# Reading a nanobody interface with desulfoferrodoxin

The target is desulfoferrodoxin from Eubacteriales, a non-heme iron protein from a family that reduces superoxide.

Target sequence: MKFYQCEHCGNLAVKLTDSGVPMVCCGAPMTEVIPGTRDAAVEKHVPILHQNGMDILIEVGQISHPMSPEHRILWIVLETNLGFHVHYLTAGDSPSTTFRLDKYESIRGVYAACNLHGIWESVL

Starting nanobody: QVQLVESGGGLVQPGGSLRLSCAASGFSLSGVFLNAAGWFRQAPGQGLEAVAAISSSGRSTYYADSVKGRFTISRDNSKNTLYLQMNSLRAEDTAVYYCAAAGSVRAFENGEIDYWGQGTLVTVSS

Backbone model:
């Protein structure tokens, strides 16, 4: 999954169908956002996936991320071969979500967004 | 948390040059959801004026008409630091200069600022 952002207005988008043509927002091509994959500081952003059969638990990160109004995880995305799921979080929530896979559904990616530190991806 | 710390203010003669720096911590200037950083200024007895802004990628910039051609905004992502190069300084450039960060360049231009620095005084005087 590729994320694109307009730095002028702040729109964040993904392509459901990718034609290879750049998306334009506010008069310029949108910039691809490259997710982080390695935690470098005390604060952990890389999502941790726990699987028990079809049941999925995602926690952000190895040490629970802050969830204050000023500094929080905005959402968690689970990408599969059948689609993707976006789970929005609000201040005070646990930085986690659960999901149940359908038959023949397999995980392709796990992403989390921090309002201060950007988008992060699990190394699967 | 987020901190913006300005430096480089001082007294300078008209026609002179000065370089302001803003060290950012608690977020990355090359980050995603704080996509704009830049400078406001406030002259004595005046309101805040947006001076210059730059996007996280550096590809989008804004300058107030009063400073175009004289001021240059830039950033060094390896040092997480924002700069304002001020050339051909005039008495009307005398102000407290504030580093600021916003969600987008549009938000910055509209004064919708998420984080402010403490300010650094620039005085242009003979």
């Amino acid at each position: 999954m590729k994320f694109y952002q307009c730095e002028h207005c702040g729109n964040l988008a993904v392509k459901l169908t990718d034609s290879g043509v750049p998306m334009v927002c506010c008069g310029a091509p949108m910039t691809e956002v490259i997710p982080g994959t390695r935690d470098a500081a005390v604060e952990k952003h890389v999502p941790i996936l726990h699987q028990n059969g079809m049941d999925i638990l995602i926690e952000v990160g190895q040490i629970s991320h802050p969830m204050s109004p000023e500094h929080r995880i905005l959402w968690i995305v689970l990408e599969t071969n059948l689609g993707f799921h976006v789970h929005y979080l609000t201040a005070g929530d646990s930085p986690s979500t659960t999901f149940r896979l359908d038959k023949y559904e397999s995980i392709r990616g796990v992403y989390a967004a921090c309002n201060l530190h950007g988008i992060w991806e699990s190394v699967l | 948390q987020v901190q913006l710390v300005e430096s480089g203010g001082g007294l300078v003669q008209p026609g002179g040059s000065l370089r302001l720096s803003c060290a950012a911590s608690g977020f990355s200037l090359s980050g995603v959801f704080l996509n704009a950083a830049g400078w406001f200024r406030q002259a004595p007895g005046q309101g805040l004026e947006a001076v210059a802004a730059i996007s996280s990628s550096g590809r989008s910039t804004y300058y107030a008409d009063s400073v175009k051609g004289r001021f240059t905004i830039s950033r060094d992502n390896s040092k997480n630091t924002l700069y304002l190069q001020m050339n051909s300084l005039r008495a009307e450039d005398t102000a407290v200069y504030y580093c600021a960060a916003a969600g987008s360049v549009r938000a910055f231009e509209n004064g919708e600022i998420d984080y402010w620095g403490q300010g650094t005084l620039v005085t242009v005087s003979s």

The site has two sides. On one, target Leu12, Leu74 and the stretch from Ala113 to Ile119 form a largely nonpolar surface that meets the binder's CDR1 loop. On the other, target Glu7, His8, Cys9 and Thr31 offer more polar contacts to CDR2 and CDR3. Numbering runs sequentially along each chain, without an antibody scheme.

Every binding outcome here is a prediction from a computed structure, and nothing is measured. Each design is made from, and compared with, the best one so far, called the template.

## 1. Gly103Pro

Once Gly103Pro is in place, the binder is predicted to hold the target more tightly. Neither residue at this CDR3 position makes a lasting target contact, and binder Phe33 loses its packing against target Leu74, so the contacts do not explain the gain. Proline restricts a backbone that glycine leaves flexible, which may steady the loop. Pro103 joins the template.

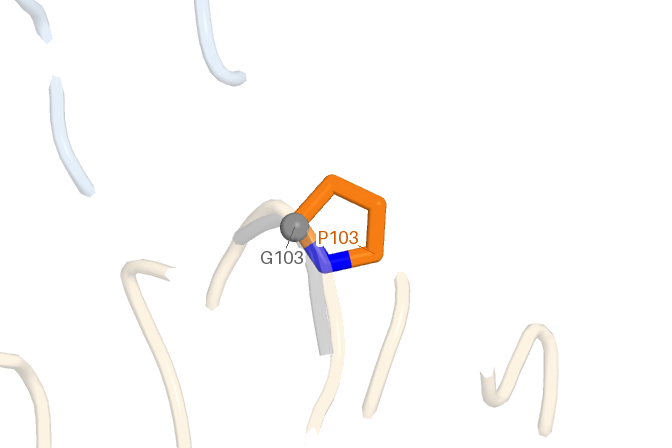
Gly103Pro is shown with the old residue gray and the new one orange, while target residues, otherwise blue, are too distant to appear. Throughout, dashed lines are the polar contacts of just the one model drawn; only those that persist from model to model count as bonds in the text.

## 2. Phe33Ser and Ser57Gly

With Phe33Ser and Ser57Gly, the template is predicted to remain by far the better binder. In CDR1, Phe33 lies against target Leu12, Ala113, Asn115, Gly118 and Ile119, while Ser57 in CDR2 hydrogen-bonds to target Glu7. The variant cannot be placed reliably on the target. Losing either the aromatic ring or the hydroxyl at 57 could be responsible, and neither substitution is kept.

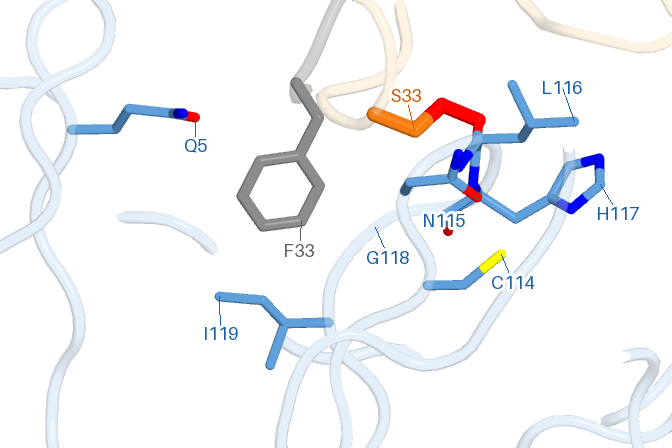
Phe33Ser is shown with target Gln5 and Cys114 through Ile119.

## 3. Ser56Phe and Ser57Thr

Due to Ser56Phe and Ser57Thr, the modeled interaction is severely undermined. Of these CDR2 serines, Ser56 only grazes target Glu7 and Ser57 hydrogen-bonds to it. The variant yields no dependable bound structure. A bulky ring and a branched neighbor may crowd this polar spot, although their effects cannot be separated. The template stands.

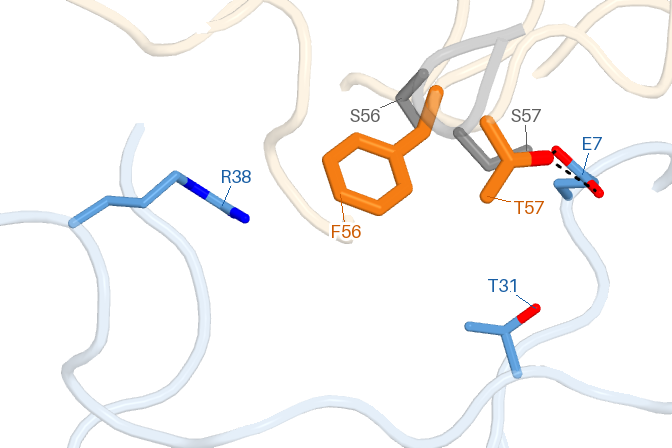
Ser56Phe and Ser57Thr are shown with target Glu7, Thr31 and Arg38.

## 4. Arg59Gly

Once Arg59Gly is made, the binder is predicted to hold the target more loosely. Arg59 in CDR2 hydrogen-bonds to target Thr31, whereas glycine merely brushes target Glu7. Binder Phe33 regains target Leu74, but binder Tyr115 loses a hydrogen bond to the backbone of target Glu70. The lost polar contacts probably outweigh the recovered packing, and the template is unchanged.

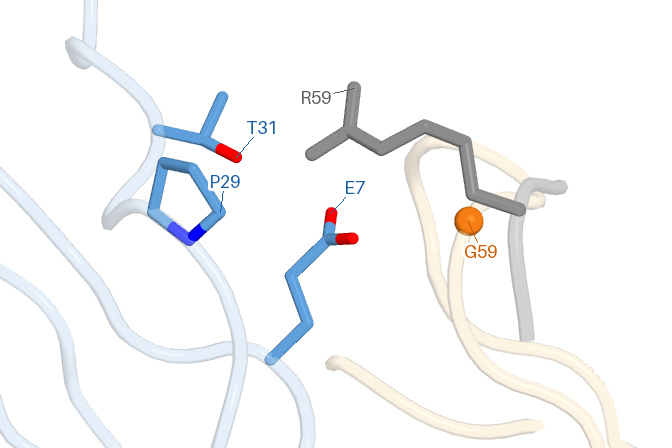
Arg59Gly is shown with target Glu7, Pro29 and Thr31.

## 5. Phe33Met

If Phe33Met is introduced, the template is expected to be much the better binder. Phenylalanine fills the surface around target Leu12 and Ile119, but with methionine no convincing complex emerges. Because methionine is also nonpolar, this single substitution suggests that the patch needs the shape of a flat, rigid ring as well as its hydrophobicity. Phe33 stays.

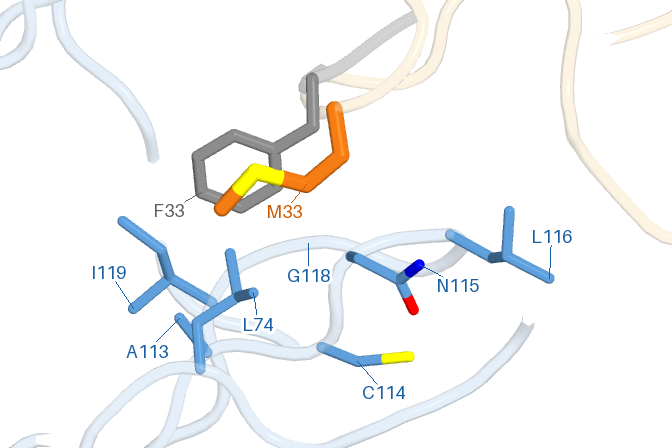
Phe33Met is shown with target Leu74, Ala113 through Leu116, Gly118 and Ile119.

## 6. Asn35Tyr and Ser60Asn

Due to Asn35Tyr and Ser60Asn, the predicted interaction is greatly weakened. Asn35 in CDR1 hydrogen-bonds to target Gln5 and rests against target Glu7, which Ser60 in CDR2 scarcely reaches. The variant's placement is too uncertain to assign new contacts. Tyrosine may be too large here, but neither substitution is tested alone. Both are dropped.

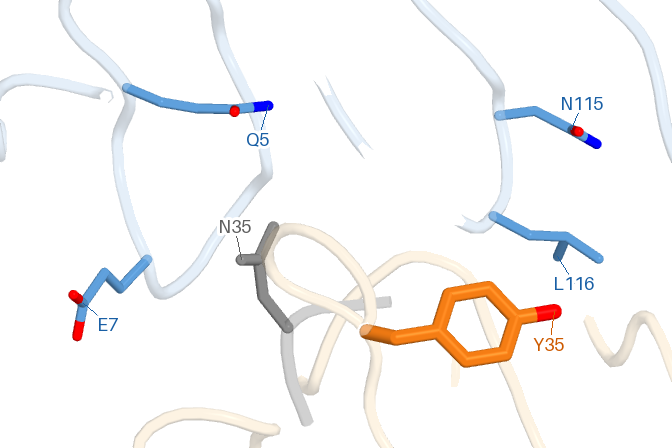
Asn35Tyr is shown with target Gln5, Glu7, Asn115 and Leu116.

## 7. Ser57Arg

Once Ser57Arg is in place, the binder is predicted to hold the target far more tightly. Serine's hydrogen bonding to target Glu7 gives way to an arginine that lies along Glu7 and hydrogen-bonds to target Gln5. A long, positive side chain plausibly suits this acidic spot because it can also reach polar neighbors.

Contacts shift elsewhere too. Binder Phe27 gains packing on target Leu116, and binder Val32 trades target Val33 for Ile119 while its backbone bonds to Gln5. Binder Asn35 loses its packing on Glu7, and binder Ser104 its bond to the target His8 backbone. Arg57 joins the template.

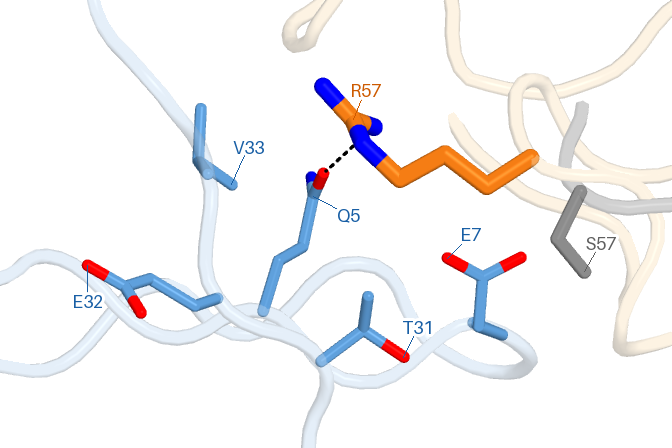
Ser57Arg is shown with target Gln5, Glu7 and Thr31 through Val33.

## 8. Ser30Gly and Arg59Gly

With Ser30Gly and Arg59Gly, the template is predicted to be outperformed. Position 30 in CDR1 has no stable target contact before or after. At 59, glycine keeps the backbone hydrogen bond to target Glu7 but gives up arginine's packing, and binder Arg57 gains a hydrogen bond to target Thr31.

Arg59Gly alone is unfavorable in design 4, where Arg59 itself holds Thr31. Arg57 may now cover that role, although Ser30Gly could also account for the gain. Both substitutions are carried forward.

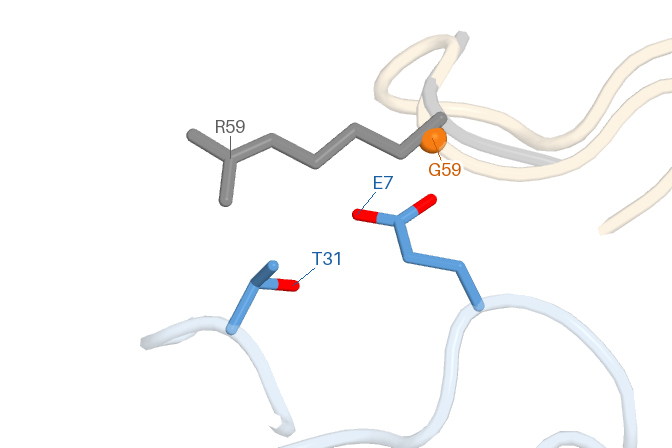
Arg59Gly is shown with target Glu7 and Thr31.

## 9. Ser104Asn

Due to Ser104Asn, the modeled interaction is undermined. This CDR3 position keeps its packing against target Cys9 and adds a hydrogen bond to that residue's backbone, while the backbone of binder Gly58 gains one to target Glu7. These contacts do not explain the loss, though in general a new hydrogen bond need not repay the cost of shedding water. Ser104 stays.

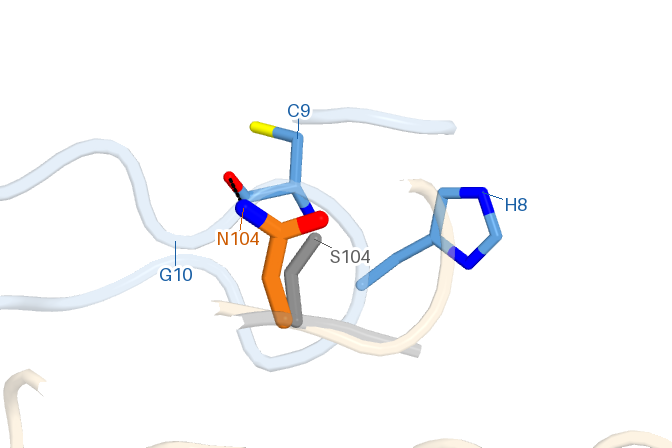
Ser104Asn is shown with target His8, Cys9 and Gly10.

## 10. Val32Ile

Once Val32Ile is made, the binder is predicted to hold the target far more loosely. Val32 in CDR1 sits against target Gly118 and Ile119, with its backbone bonded to target Gln5. Isoleucine keeps that bond and Ile119, but leaves Gly118 to press on target Gln5 and Val33. Binder Gly58 and Ser60 gain hydrogen bonds to target Glu7 and His8, respectively. Even so, the extra carbon appears to disturb a close fit, and the template keeps valine.

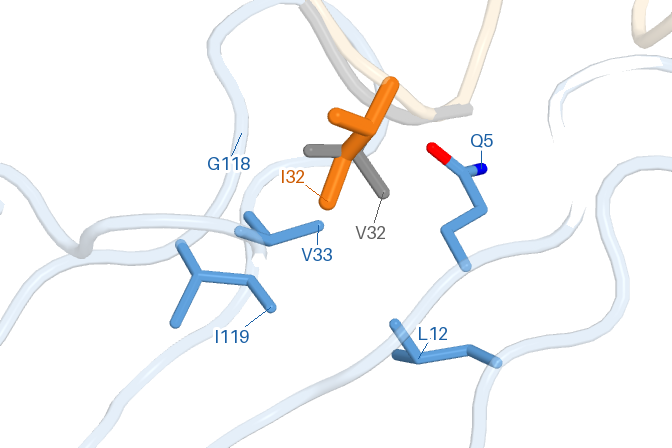
Val32Ile is shown with target Gln5, Leu12, Val33, Gly118 and Ile119.

## 11. Arg106Pro

If Arg106Pro is introduced, the template is expected to remain the better binder. Arg106 in CDR3 touches target His8 and Cys9 and pairs backbone to backbone with His8. Proline retains only the His8 packing, and binder Arg57 stops packing on target Glu7. Proline lacks an amide hydrogen and constrains the backbone, either of which could break the pairing. New hydrogen bonds from binder Asn35 and Ser60 apparently do not compensate, so Arg106 stays.

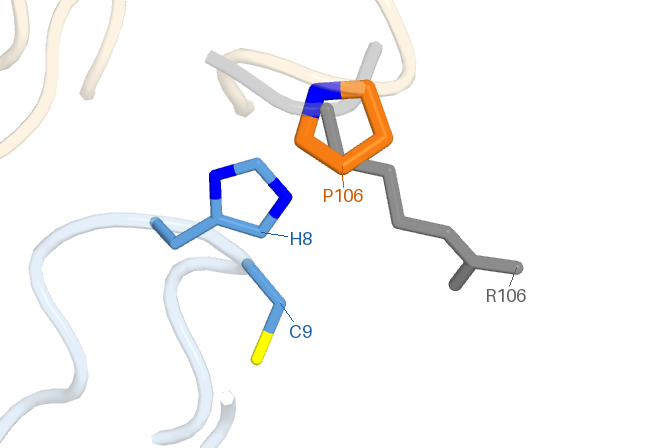
Arg106Pro is shown with target His8 and Cys9.

## 12. Val32Glu and Ser60Phe

Due to Val32Glu and Ser60Phe, the predicted interaction is weakened. Binder Glu32 makes the contacts seen with isoleucine, plus a salt bridge to target Arg38 and a hydrogen bond to the target Ile119 backbone. Phe60 rests on target Glu7 and His8, just as serine does. Binder Phe33 gains target Trp75, but binder Gly26 loses its backbone bond to target His117. CDR1 may be displaced, though neither substitution can be singled out. The template stands.

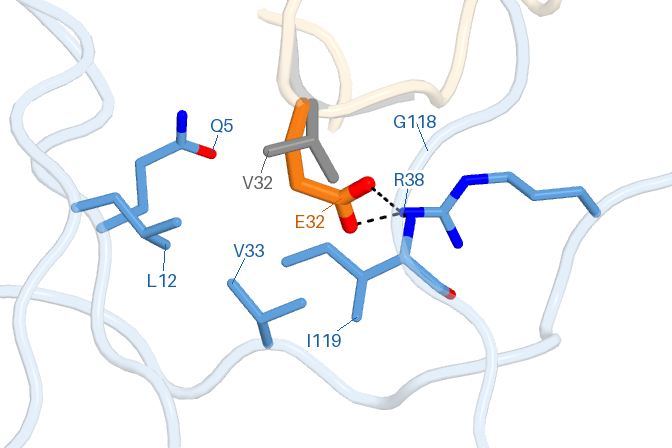
Val32Glu is shown with target Gln5, Leu12, Val33, Arg38, Gly118 and Ile119.

## 13. Ser60Arg and Tyr115Thr

Once Ser60Arg and Tyr115Thr are in place, predicted binding is far looser. Arg60 keeps serine's packing partners and also reaches target Cys26, bonding to its backbone. In CDR3, Thr115 loses tyrosine's faint contact with target Glu70 and Leu116. Binder Arg57 also loses its salt bridge to target Glu7, a plausible cause that cannot be assigned to either substitution. Neither is kept.

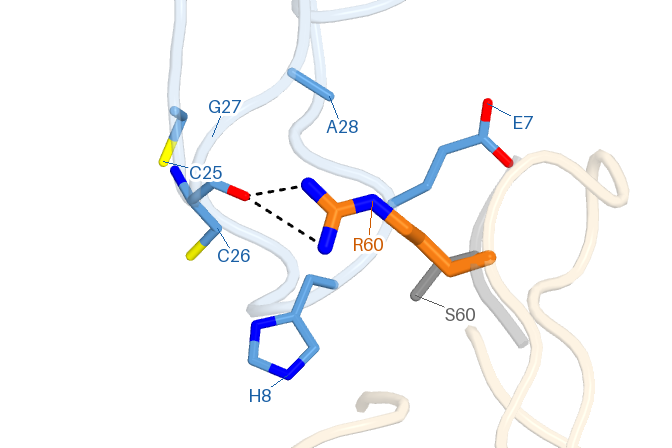
Ser60Arg is shown with target Glu7, His8 and Cys25 through Ala28.

## 14. Val32Phe

With Val32Phe, the template is predicted to be the better binder by a wide margin. Valine nestles against target Gly118 and Ile119, whereas the phenylalanine variant finds no trustworthy position on the target. The ring probably exceeds the available space, consistent with the isoleucine result. Val32 stays.

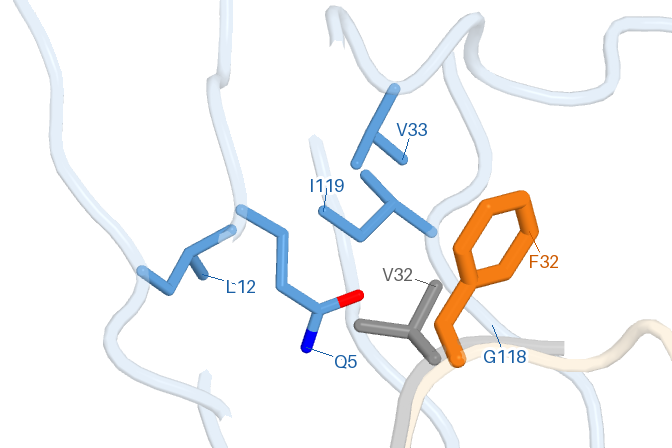
Val32Phe is shown with target Gln5, Leu12, Val33, Gly118 and Ile119.

## 15. Arg57Gly

Due to Arg57Gly, the computed interaction is severely undermined. Arg57 hydrogen-bonds to target Gln5 and Thr31, and both packs against and forms a salt bridge with target Glu7. Glycine offers only a backbone bond to Glu7, and binder Val32 loses target Ile119. Binder Gly58 and Ser60 pick up hydrogen bonds, but these seem a poor replacement for the arginine's network. Arg57 stays.

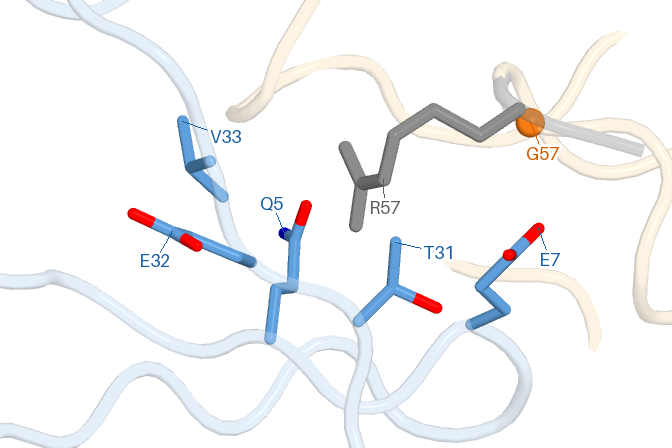
Arg57Gly is shown with target Gln5, Glu7 and Thr31 through Val33.

## 16. Val32Gln

Once Val32Gln is made, the binder is predicted to hold the target far more loosely. Valine's fit against target Gly118 and Ile119 is replaced by an uncertain binding arrangement. Glutamine is larger than valine, like every replacement tried here, so size is the simplest shared explanation. The template is unchanged.

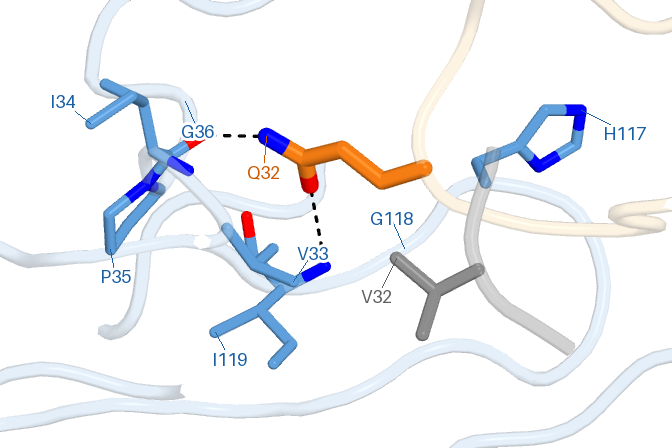
Val32Gln is shown with target Val33 through Gly36 and His117 through Ile119.

## The resulting nanobody

Design 8 is the best overall. It carries Ser30Gly, Ser57Arg, Arg59Gly and Gly103Pro, has a confidently modeled interface, and is predicted to bind far better than the starting nanobody.

Final sequence: QVQLVESGGGLVQPGGSLRLSCAASGFSLGGVFLNAAGWFRQAPGQGLEAVAAISSRGGSTYYADSVKGRFTISRDNSKNTLYLQMNSLRAEDTAVYYCAAAPSVRAFENGEIDYWGQGTLVTVSS

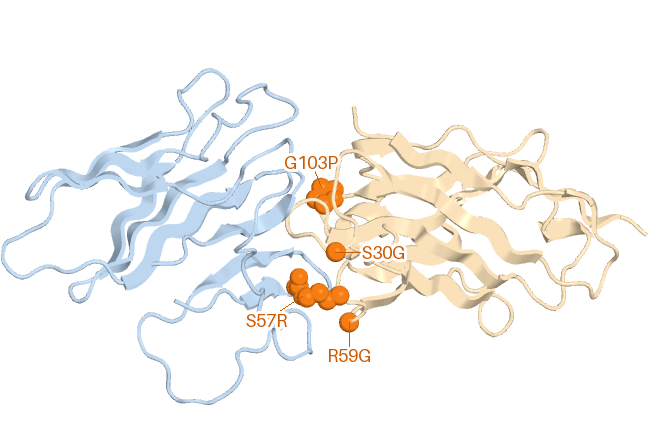
The whole final complex is shown with the target pale blue, the binder pale orange and the substituted side chains as orange spheres.

## What this target wants from a binder

On the nonpolar side, the predictions favor a compact valine at binder position 32 and an aromatic phenylalanine at 33, both seated against target Gly118 and Ile119. Binder residues 26 to 28 support them through contacts with target Leu116 and His117.

On the polar side, they favor a long, positive arginine at binder position 57, linking target Gln5, Glu7 and Thr31. The surrounding CDR2 residues are small: Ser55 and Gly59 hydrogen-bond to Glu7, though glycine at 59 is favored only in the company of Arg57 and Gly30. In CDR3, the preference is for proline at 103, serine at 104, and a backbone at 105 and 106 that can pair with target His8.

The predictions argue against enlarging binder position 32, removing the ring at 33, stripping the side chain from 57 or placing proline at 106. Added contacts alone are no guarantee, since several designs gain hydrogen bonds and are still predicted to bind more weakly.